# Designing a minibinder for a DUF4254 domain-containing protein

The target is a DUF4254 domain-containing protein from Planctomycetia.

Target sequence: MEKSPIGVAPIVVEHLTRLQTEAVERWHREPIDDPYSGFESLVCQQHQQNFRLWHAEDEARDRLATDRQLAKVKRSIDGLNQARNDLIEKLDDAITAMLHEGGVSVDEQASINTETPGSVIDRLSIMSLRRFHYREQLDRDDVDADHRQTVTNRVTLCEQQHHDLAHSLQELLDDLFAGRKRHKTYRQMKMYNDPSLNPAIYRSRQAGSLDVRRL

Starting binder: MESIIEKVKSMSKKEKIRLAKAIVEEFGDKDLKSEKSPFGDMPLVAKLKLGDEEAEVYGRIYEDTVYLLIKSKGKGYWIYVKLEAIEELQ

Co-folded model of the target and the binder:
């Protein structure tokens, strides 16, 4: 994965996909956590919803569950899907705030049924889960060679799709922050109340001065 | 006359990397790292001067990347630079 040594997007997608991949592995061994802050915490929180959805859908397929248990799982899935969609919007709002901080004009119009950076992060989250569970199937002792080959092919395809999508997202972000593309949203530009997402939490402190002409 | 942000935008890649190196040396890379807040806690790490204009530079290091936000006169400009690119400059 090759990346320019310099750019204008304050988001490096490789850091996000690494976060997602490591979190899926960690959460299968340990309780779900959020050891991040700022934009990375928002990515982590969004990823948590997809992780919980993946496993809640397994519970909904449990043939031994009572009707009462299935009703609880369905309500949980509905709540998780709402939270997932809310966090996609928050990711896009954070990116809009970053664009504004970087002096890039943002078109204000309805953000409906179009793929946005937040929706791509959601797709990357789902792909990391899919990849993990396909690999988990390869570790099973009870599969025959034909099934193992099918799963191996699916892992390979998933890995390629994940890589291509992450690369495309980085290109989109680079274009957005360079002003070569416009980020479309209906929502008014708003700062979140979360201090880790709000650029206004920049700390004042003593700093040295550099004369630009001498550089 | 060209503003600080316009000047920085017009810099070549090498010039921008040199700027980032000077900023990191001014403040030290230890002060730019955050154990728990790699993106939401961006201290003022440098000021830039061009004639009578002064810009503030806010920065952080996350993993292998230096992120800088240059702010002047209500305008801003993001730059990231890989640490290895800074280290390769002599």
């Amino acid at each position: 994965m090759e990346k320019s040594p310099i750019g204008v997007a304050p988001i490096v997608v490789e850091h996000l996909t690494r976060l997602q991949t490591e979190a899926v592995e960690r959460w299968h061994r340990e309780p779900i956590d959020d050891p991040y802050s700022g934009f990375e915490s928002l990515v982590c929180q969004q990823h948590q919803q997809n992780f919980r959805l993946w496993h809640a859908e397994d519970e909904a397929r449990d043939r031994l569950a009572t009707d009462r248990q299935l009703a609880k799982v369905k309500r949980s899935i509905d709540g998780l899907n709402q939270a997932r969609n809310d966090l996609i919007e928050k990711l896009d709002d954070a990116i809009t705030a970053m664009l504004h901080e970087g002096g890039v004009s943002v078109d204000e119009q309805a953000s409906i049924n179009t793929e946005t950076p937040g929706s791509v992060i959601d797709r990357l989250s789902i792909m990391s889960l899919r990849r993990f569970h396909y690999r988990e199937q390869l570790d099973r002792d009870d599969v025959d060679a034909d099934h193992r080959q099918t799963v191996t092919n699916r892992v390979t395809l998933c890995e390629q799709q994940h890589h291509d999508l992450a690369h495309s997202l980085q290109e989109l972000l680079d274009d957005l922050f360079a002003g070569r593309k416009r980020h479309k949203t209906y929502r008014q530009m708003k700062m979140y109340n979360d201090p880790s997402l709000n650029p206004a939490i920049y700390r004042s402190r003593q700093a040295g001065s550099l004369d630009v002409r001498r550089l | 006359m060209e503003s600080i942000i316009e000047k920085v935008k017009s810099m070549s890649k090498k010039e921008k990397i040199r700027l980032a190196k000077a900023i990191v040396e001014e403040f030290g890379d230890k002060d730019l790292k955050s154990e728990k807040s790699p993106f939401g806690d961006m201290p003022l790490v440098a000021k830039l001067k061009l004639g009578d204009e002064e810009a503030e530079v806010y920065g952080r290091i996350y993993e292998d990347t230096v992120y800088l936000l240059i702010k002047s006169k209500g305008k801003g400009y993001w730059i990231y630079v890989k640490l290895e690119a800074i280290e390769e400059l002599q």

Nothing here was measured: every structure and effect on binding comes from a structure prediction model.

## The target's two ends and the patch near Pro10

The first round makes F27M and Y80F. The binder's loop residue Phe27 rests against target Arg205. Its Tyr80, on strand 6, lies along target Ile6 and Gly7, pairs backbones with Gly7 and hydrogen-bonds to Lys3. Do these mutations improve predicted binding, or are they a liability? They are a serious liability, and the variant cannot be placed reliably on the target. Losing a ring or a hydroxyl could matter, but no contacts are available to tell. The starting design remains the parent sequence, on which the next round builds.

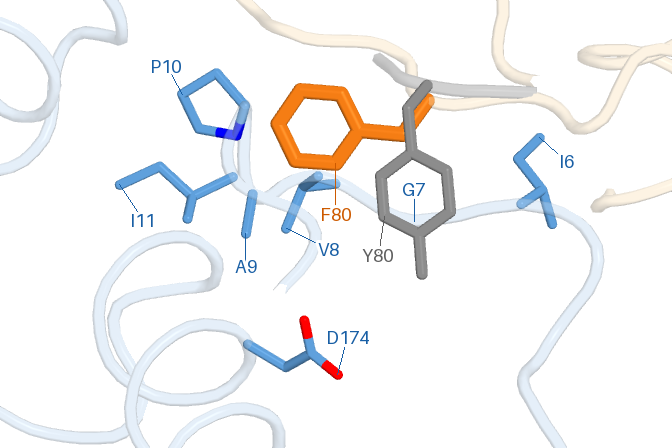
Y80F, laid onto the earlier design's pose, near target Ile6 to Ile11 and Asp174, with the old side chain gray, the new one orange and target residues blue. Throughout, dashed lines are the polar contacts of just the one model drawn; the description keeps to bonds found in a majority of the models.

Next come D31S and F39Q, both in binder loops. Asp31 forms a salt bridge with target Arg205, and the binder's Phe39 touches target Pro10 and Met98. Might this pair make a weaker binder? Not weaker; stronger, in fact, by prediction. Ser31 gives up the salt bridge, while Gln39 stays against Met98 and hydrogen-bonds to the backbone of Pro10. An amide can satisfy a backbone group as a phenyl ring cannot, which may help, though neither mutation is tested alone. Both enter the parent sequence.

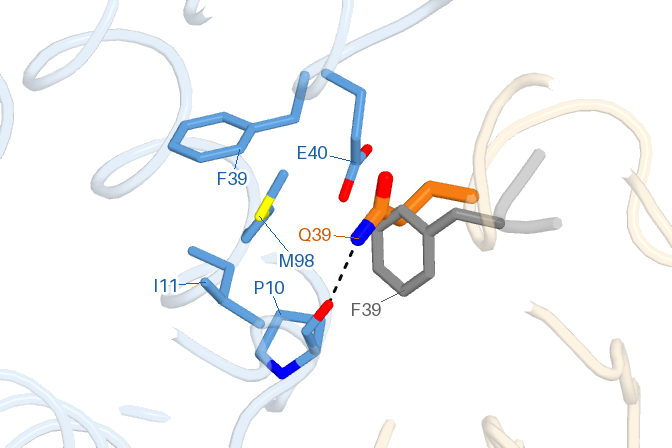
F39Q among target Pro10, Ile11, Phe39, Glu40 and Met98.

K16A and A22E alter the binder's helix 2, where Lys16 leans on target Ile6 and Ala22 has no lasting contact. Would they strengthen the modelled grip? No, they weaken it. Ala16 only grazes Ile6, and Glu22 finds no partner. The binder moves, bringing its Trp78 against target Met98 but costing Gln39 its contacts. Lysine's long hydrocarbon stem probably covers Ile6 better than a methyl group does. The parent sequence stands.

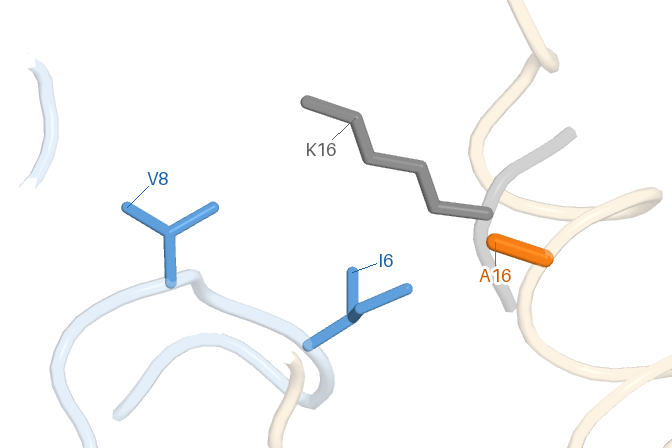
K16A beside target Ile6 and Val8.

L69F enlarges a strand 5 residue that touches target Glu101, and L89A trims a helix 3 residue with no stable target contact. Does this do anything to predicted binding? Yes, it weakens it greatly. Phe69 reaches target Tyr202 as well as Glu101, but the binder resettles, parting its Tyr62 from target Glu40 and its Trp78 from Glu101. The ring may crowd its neighbors, or Ala89 may support the fold less well. Neither is kept.

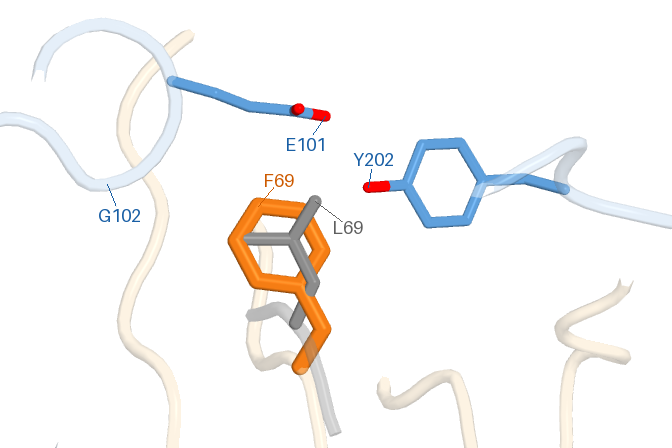
L69F near target Glu101, Gly102 and Tyr202.

A46M and Y80W both add bulk. The binder's Ala46, on strand 3, brushes target Ala207, Gly208 and Leu210. In the current parent sequence, Tyr80 touches target Ile6, Gly7, Ala9 and Val12, pairs with the Gly7 backbone and hydrogen-bonds to Gln170. Is predicted binding up, down or flat? Far down. Met46 meets Leu210, and Trp80 adds contact with Pro5 and a hydrogen bond to the Ala9 backbone. However, it loses Gln170, and the binder's Gln39 loses its bond to Pro10. The new contacts apparently do not make up for the old, and both mutations are dropped.

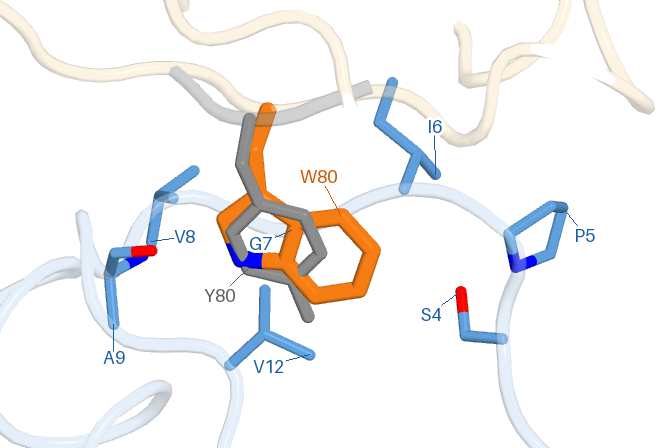
Y80W along target Ser4 to Ala9 and Val12.

## The binder's second helix and neighboring strands

E25R and E26D change helix 2 glutamates that have no persistent target contact. Are they expected to help binding, or to be a liability? They are a liability. Neither new residue engages the target, yet the binder shifts. Its Gln39, Tyr62 and Leu69 lose contact with target Met98, His15 and Glu101, respectively. Tyr62 gains a hydrogen bond to target Glu40, but the binder's Glu63 comes close to that like charge. The effect seems indirect, perhaps because aspartate suits helices poorly. The parent sequence is unchanged.

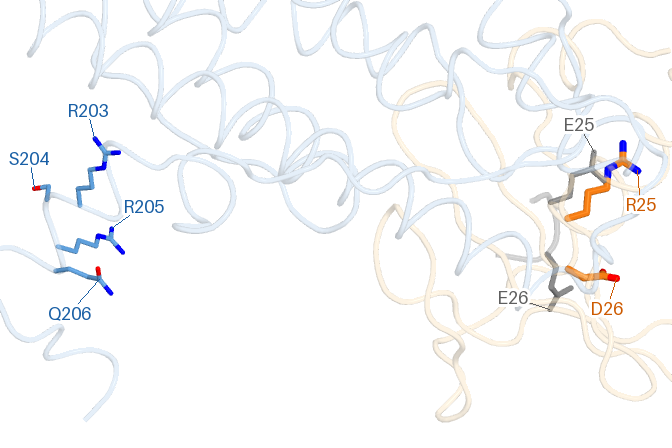
E26D and E25R, with target Arg203 to Gln206.

Now take A46R and G76S. The binder's Ala46 skims the target's tail around Gly208, and Gly76, on strand 6, skims target Glu101 to Gly103. Is the result a weaker binder? Yes, it is predicted to be weaker. Arg46 holds no contact, while Ser76 pairs backbones with target Gly102. The binder repositions, gaining some contacts but separating its Gln39, Tyr67 and Leu69 from target Met98, Pro10 and Glu101. Making room for either larger residue may disturb the fit. Both are discarded.

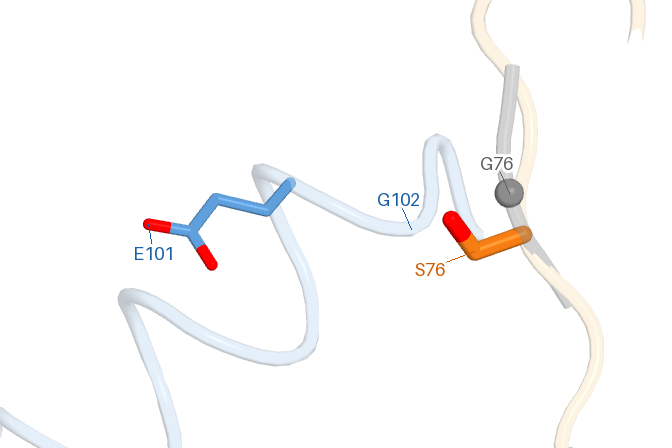
G76S next to target Glu101 and Gly102.

K47W replaces a strand 3 residue whose backbone pairs with target Gly208 and Leu210. Y80M replaces the ring lying along target Ile6 to Val12 and bonded to Gln170. Would these tighten the computed grip? No, they loosen it sharply. Trp47 loses the pairing, and Met80 retains only Gly7. As the binder moves, its Gln39 loses the bond to Pro10 and its Trp78 leaves Glu101. Either mutation could be responsible on this evidence, and neither carries forward.

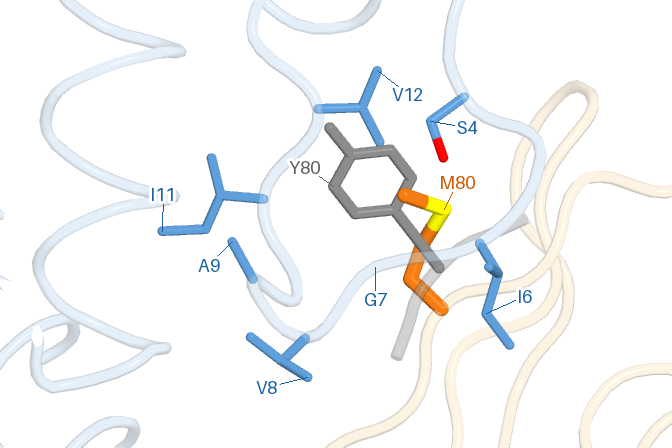
Y80M near target Ser4, Ile6 to Ala9, Ile11 and Val12.

F27W and K36R each keep the residue's general character. The binder's Phe27 now touches target Ala207, while its Lys36, on strand 1, touches target Tyr36 and pairs backbones with target Ser37. Does predicted binding change at all? Yes, it weakens. Neither replacement holds on to the target, and the binder's Gln39 loses its bond to Pro10. Similar chemistry in a larger shape may simply not fit. The parent sequence stays.

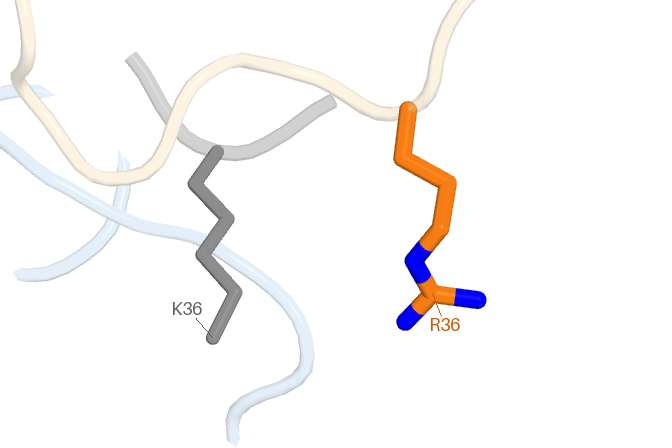
K36R, with the old binder laid onto the new pose and no target residue close enough to draw.

E26V changes a helix 2 residue with no regular partner, and L48A shortens a strand 3 residue nestled against target Leu210 and Val212. Up, down or flat for predicted binding? Down. Neither Val26 nor Ala48 keeps a target contact. Lost hydrophobic contact with the tail is a plausible cause, although valine is also a poor helix former. The pair is set aside.

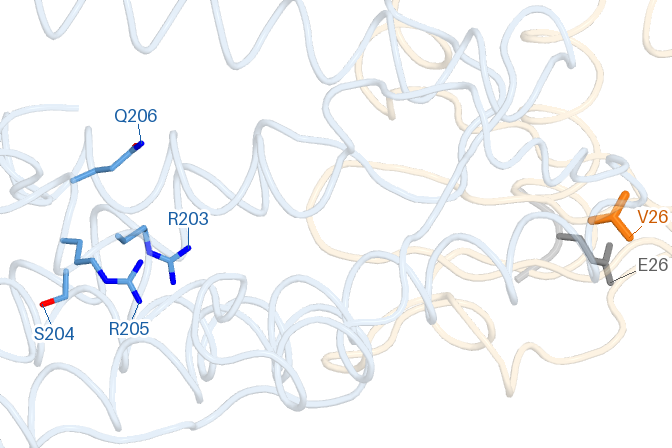
E26V, with target Arg203 to Gln206.

## The binder's loops and the target's terminal segments

Q39F restores the binder's original phenylalanine in place of the glutamine that meets target Pro10 and Met98. With it comes A46M, where alanine lightly contacts the target's tail. Is this an improvement or a liability for modelled binding? A liability. The binder's Phe39 touches target Leu197 instead, and Met46 has no stable partner. This fits a preference for glutamine at 39, but A46M also appeared in an earlier weakened variant and may share the blame. Neither is retained.

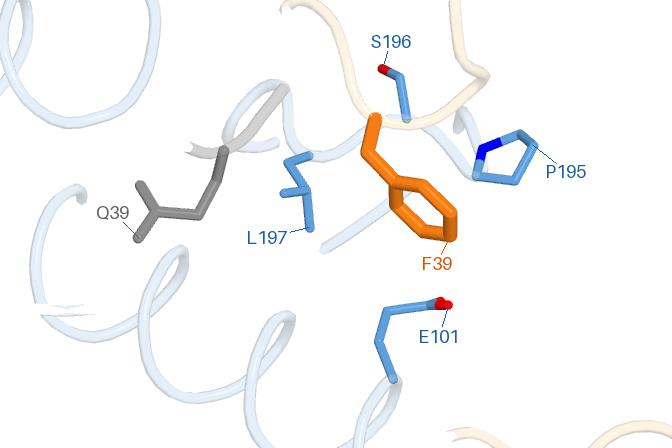
Q39F near target Glu101 and Pro195 to Leu197, with the old binder laid onto the new pose.

Consider M11V and K36M. The binder's loop residue Met11 touches target Leu215, and Lys36 meets target Tyr36 and Ser37. Do they make a weaker binder? Yes, according to the prediction. Both positions lose their contacts, and the binder moves: Gln39 leaves target Pro10 and Met98, and Trp78 trades Glu101 for Met98. Valine may be too short to reach Leu215. Both replacements of Lys36 lose its contacts, though each comes with another mutation. The parent sequence holds.

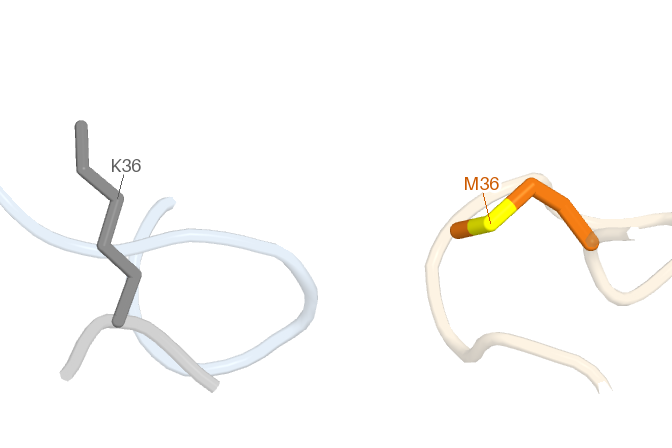
K36M, with the old binder laid onto the new pose and no target residue near enough to show.

Y80M returns, now with K82I on the same strand. Tyr80 spans target Ile6 to Val12 and bonds to Gln170. Lys82 touches target Pro5, pairs with its backbone and forms a salt bridge with Glu14. Would these strengthen the grip? No, predicted binding stays roughly where it was. Met80 keeps only Gly7, and Ile82 keeps Pro5 without the salt bridge. The binder's Trp78 gains Met98, while Gln39 loses its Pro10 bond. The ring at 80 thus seems dispensable here, which casts suspicion on K47W in the earlier pairing, unless Ile82 compensates. The parent sequence is not replaced.

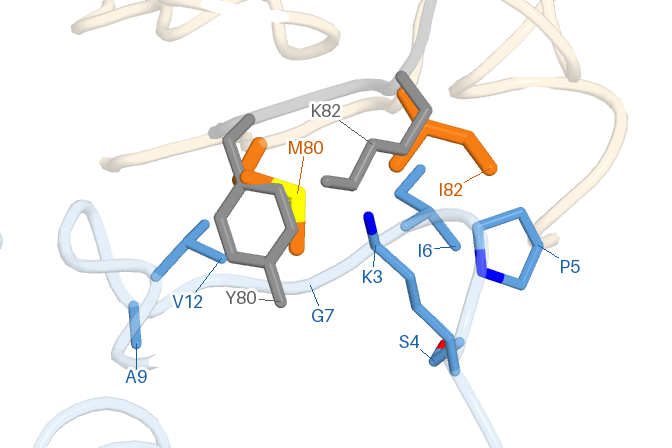
Y80M and K82I along target Lys3 to Gly7, Ala9 and Val12.

L19F and L50N replace binder leucines facing the target's tail: Leu19 on helix 2 touches Leu215, and Leu50 on strand 3 touches Arg213. Do they do anything to computed binding? Yes, they weaken it severely. Both contacts vanish, the binder sits differently, and its Trp78 leaves target Glu101. A bulky ring or a polar amide could each upset a snug hydrophobic site, including the binder's own core. Both are rejected.

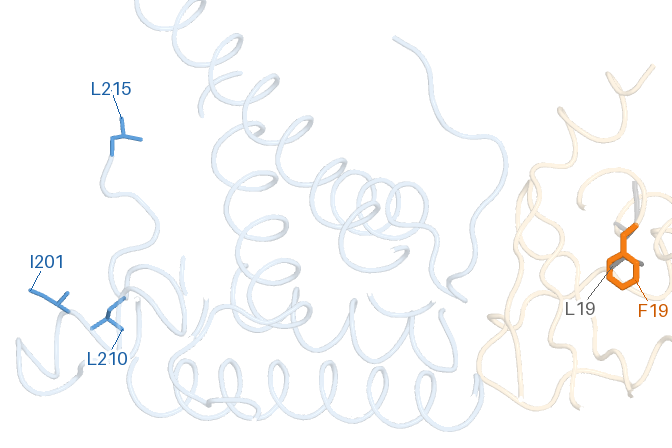
L19F near target Ile201, Leu210 and Leu215.

K13E reverses the charge of a helix 2 residue touching target Ile6, and M42L changes a strand 2 residue that currently has no firm target contact. Does predicted binding go up, down or stay flat? Up. Glu13 keeps Ile6 and hydrogen-bonds to target Ser4, while Leu42 makes no lasting contact. The binder's Gln39 gains backbone pairing with target Phe39, Tyr67 bonds to the Val12 backbone, and Trp78 reaches Met98. The carboxylate probably suits Ser4 as a hydrogen-bond acceptor, though Leu42 may help indirectly. Both join the parent sequence.

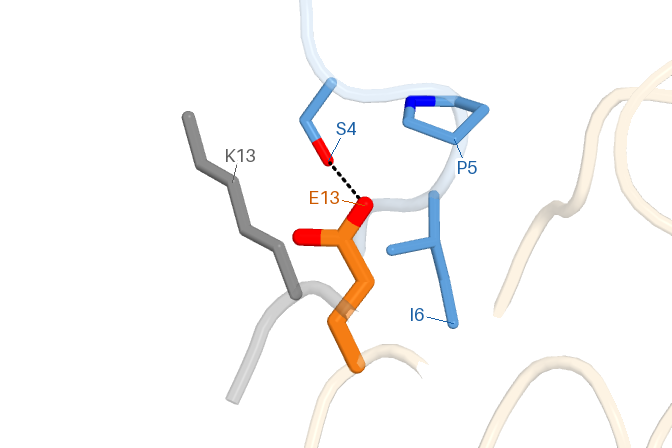
K13E beside target Ser4, Pro5 and Ile6.

## Around the target's His15 and Arg18

Y62I and E63L put aliphatic residues on a polar patch. The binder's Tyr62, on strand 4, lies against target His15 and Glu40. Glu63, in the following loop, touches His15 and forms a salt bridge with target Arg18. Is the pair a predicted improvement or a liability? A liability. Ile62 scarcely reaches its partners, and Leu63 keeps His15 but cannot pair with Arg18. Reach and charge both probably count here. Neither mutation is kept.

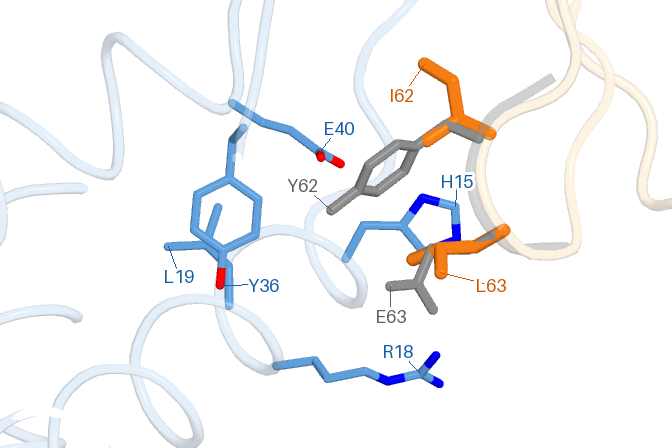
Y62I and E63L among target His15, Arg18, Leu19, Tyr36 and Glu40.

E63F replaces that same partner of target His15 and Arg18, while I79V shortens a strand 6 residue touching target Ile6. Might this be a weaker binder? Yes, much weaker in the model. Phe63 keeps His15 and Val79 keeps Ile6, but the salt bridge is gone. The binder shifts and picks up other contacts, while its Ser37 loses target Glu101 and its Pro38 loses target Phe39 and Ala94. Both uncharged replacements at 63 accompany a decline, suggesting that the acid matters, though neither is isolated. The parent sequence stays as it is.

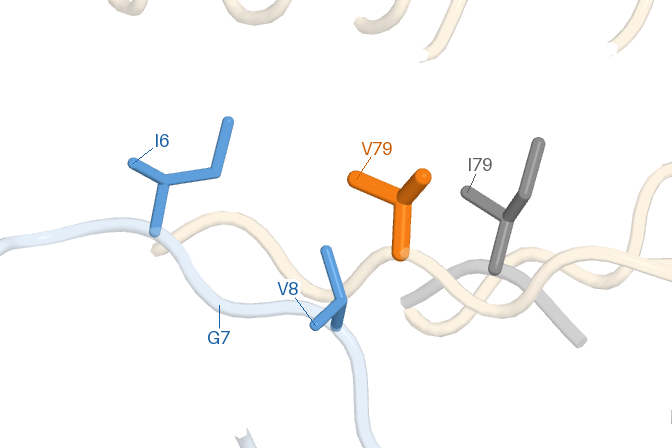
I79V beside target Ile6, Gly7 and Val8.

## What this target wants from a binder

The best design carries K13E, D31S, F39Q and M42L. It is predicted to bind far better than the start, with a confidently modelled interface.

Final binder: MESIIEKVKSMSEKEKIRLAKAIVEEFGDKSLKSEKSPQGDLPLVAKLKLGDEEAEVYGRIYEDTVYLLIKSKGKGYWIYVKLEAIEELQ

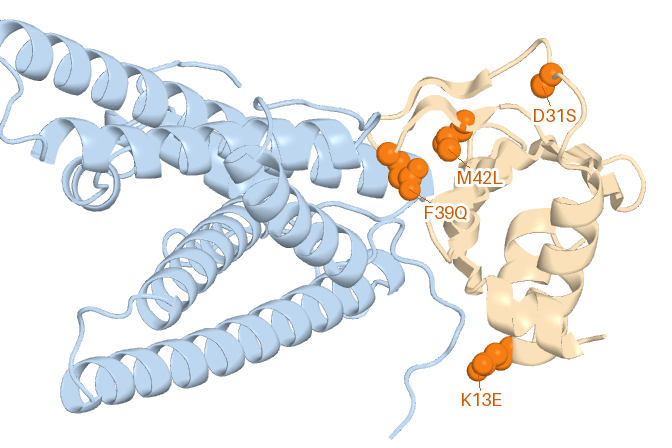
The whole final complex, with the target pale blue, the binder pale orange and side chains that differ from the start as orange spheres.

The predictions favor a binder strand running along the target's N-terminal loop. Binder positions 80 and 82 pair backbones with target Gly7 and Pro5, while Tyr77, Ile79, Val81 and Ala85 supply nonpolar surface against target Pro5, Ile6 and Val8. Tyrosine is retained at 80, although methionine is tolerated alongside Ile82. Nearby, long side chains at binder positions 13 and 16 cover Ile6, with an acid at 13 to meet Ser4.

Around target Pro10 and Met98, the favored residues combine nonpolar contact with hydrogen bonds to the target's backbone: the binder's Gln39, Tyr67 and Trp78. Its Pro38 rests on target Ala94 and Ala97. The polar patch appears to want complementary partners, with binder Tyr62 and Asp64 at His15, Glu63 at Arg18, and Arg60 at Glu40.

The predictions argue against hydrophobic residues at binder position 63, shortening 16 or 62, and extra bulk at 46, 47 or 69. They also favor leaving the leucines at 19, 48 and 50 alone, even though the target's tail is not among the final design's contacts. Because every round pairs mutations, these preferences remain inferences.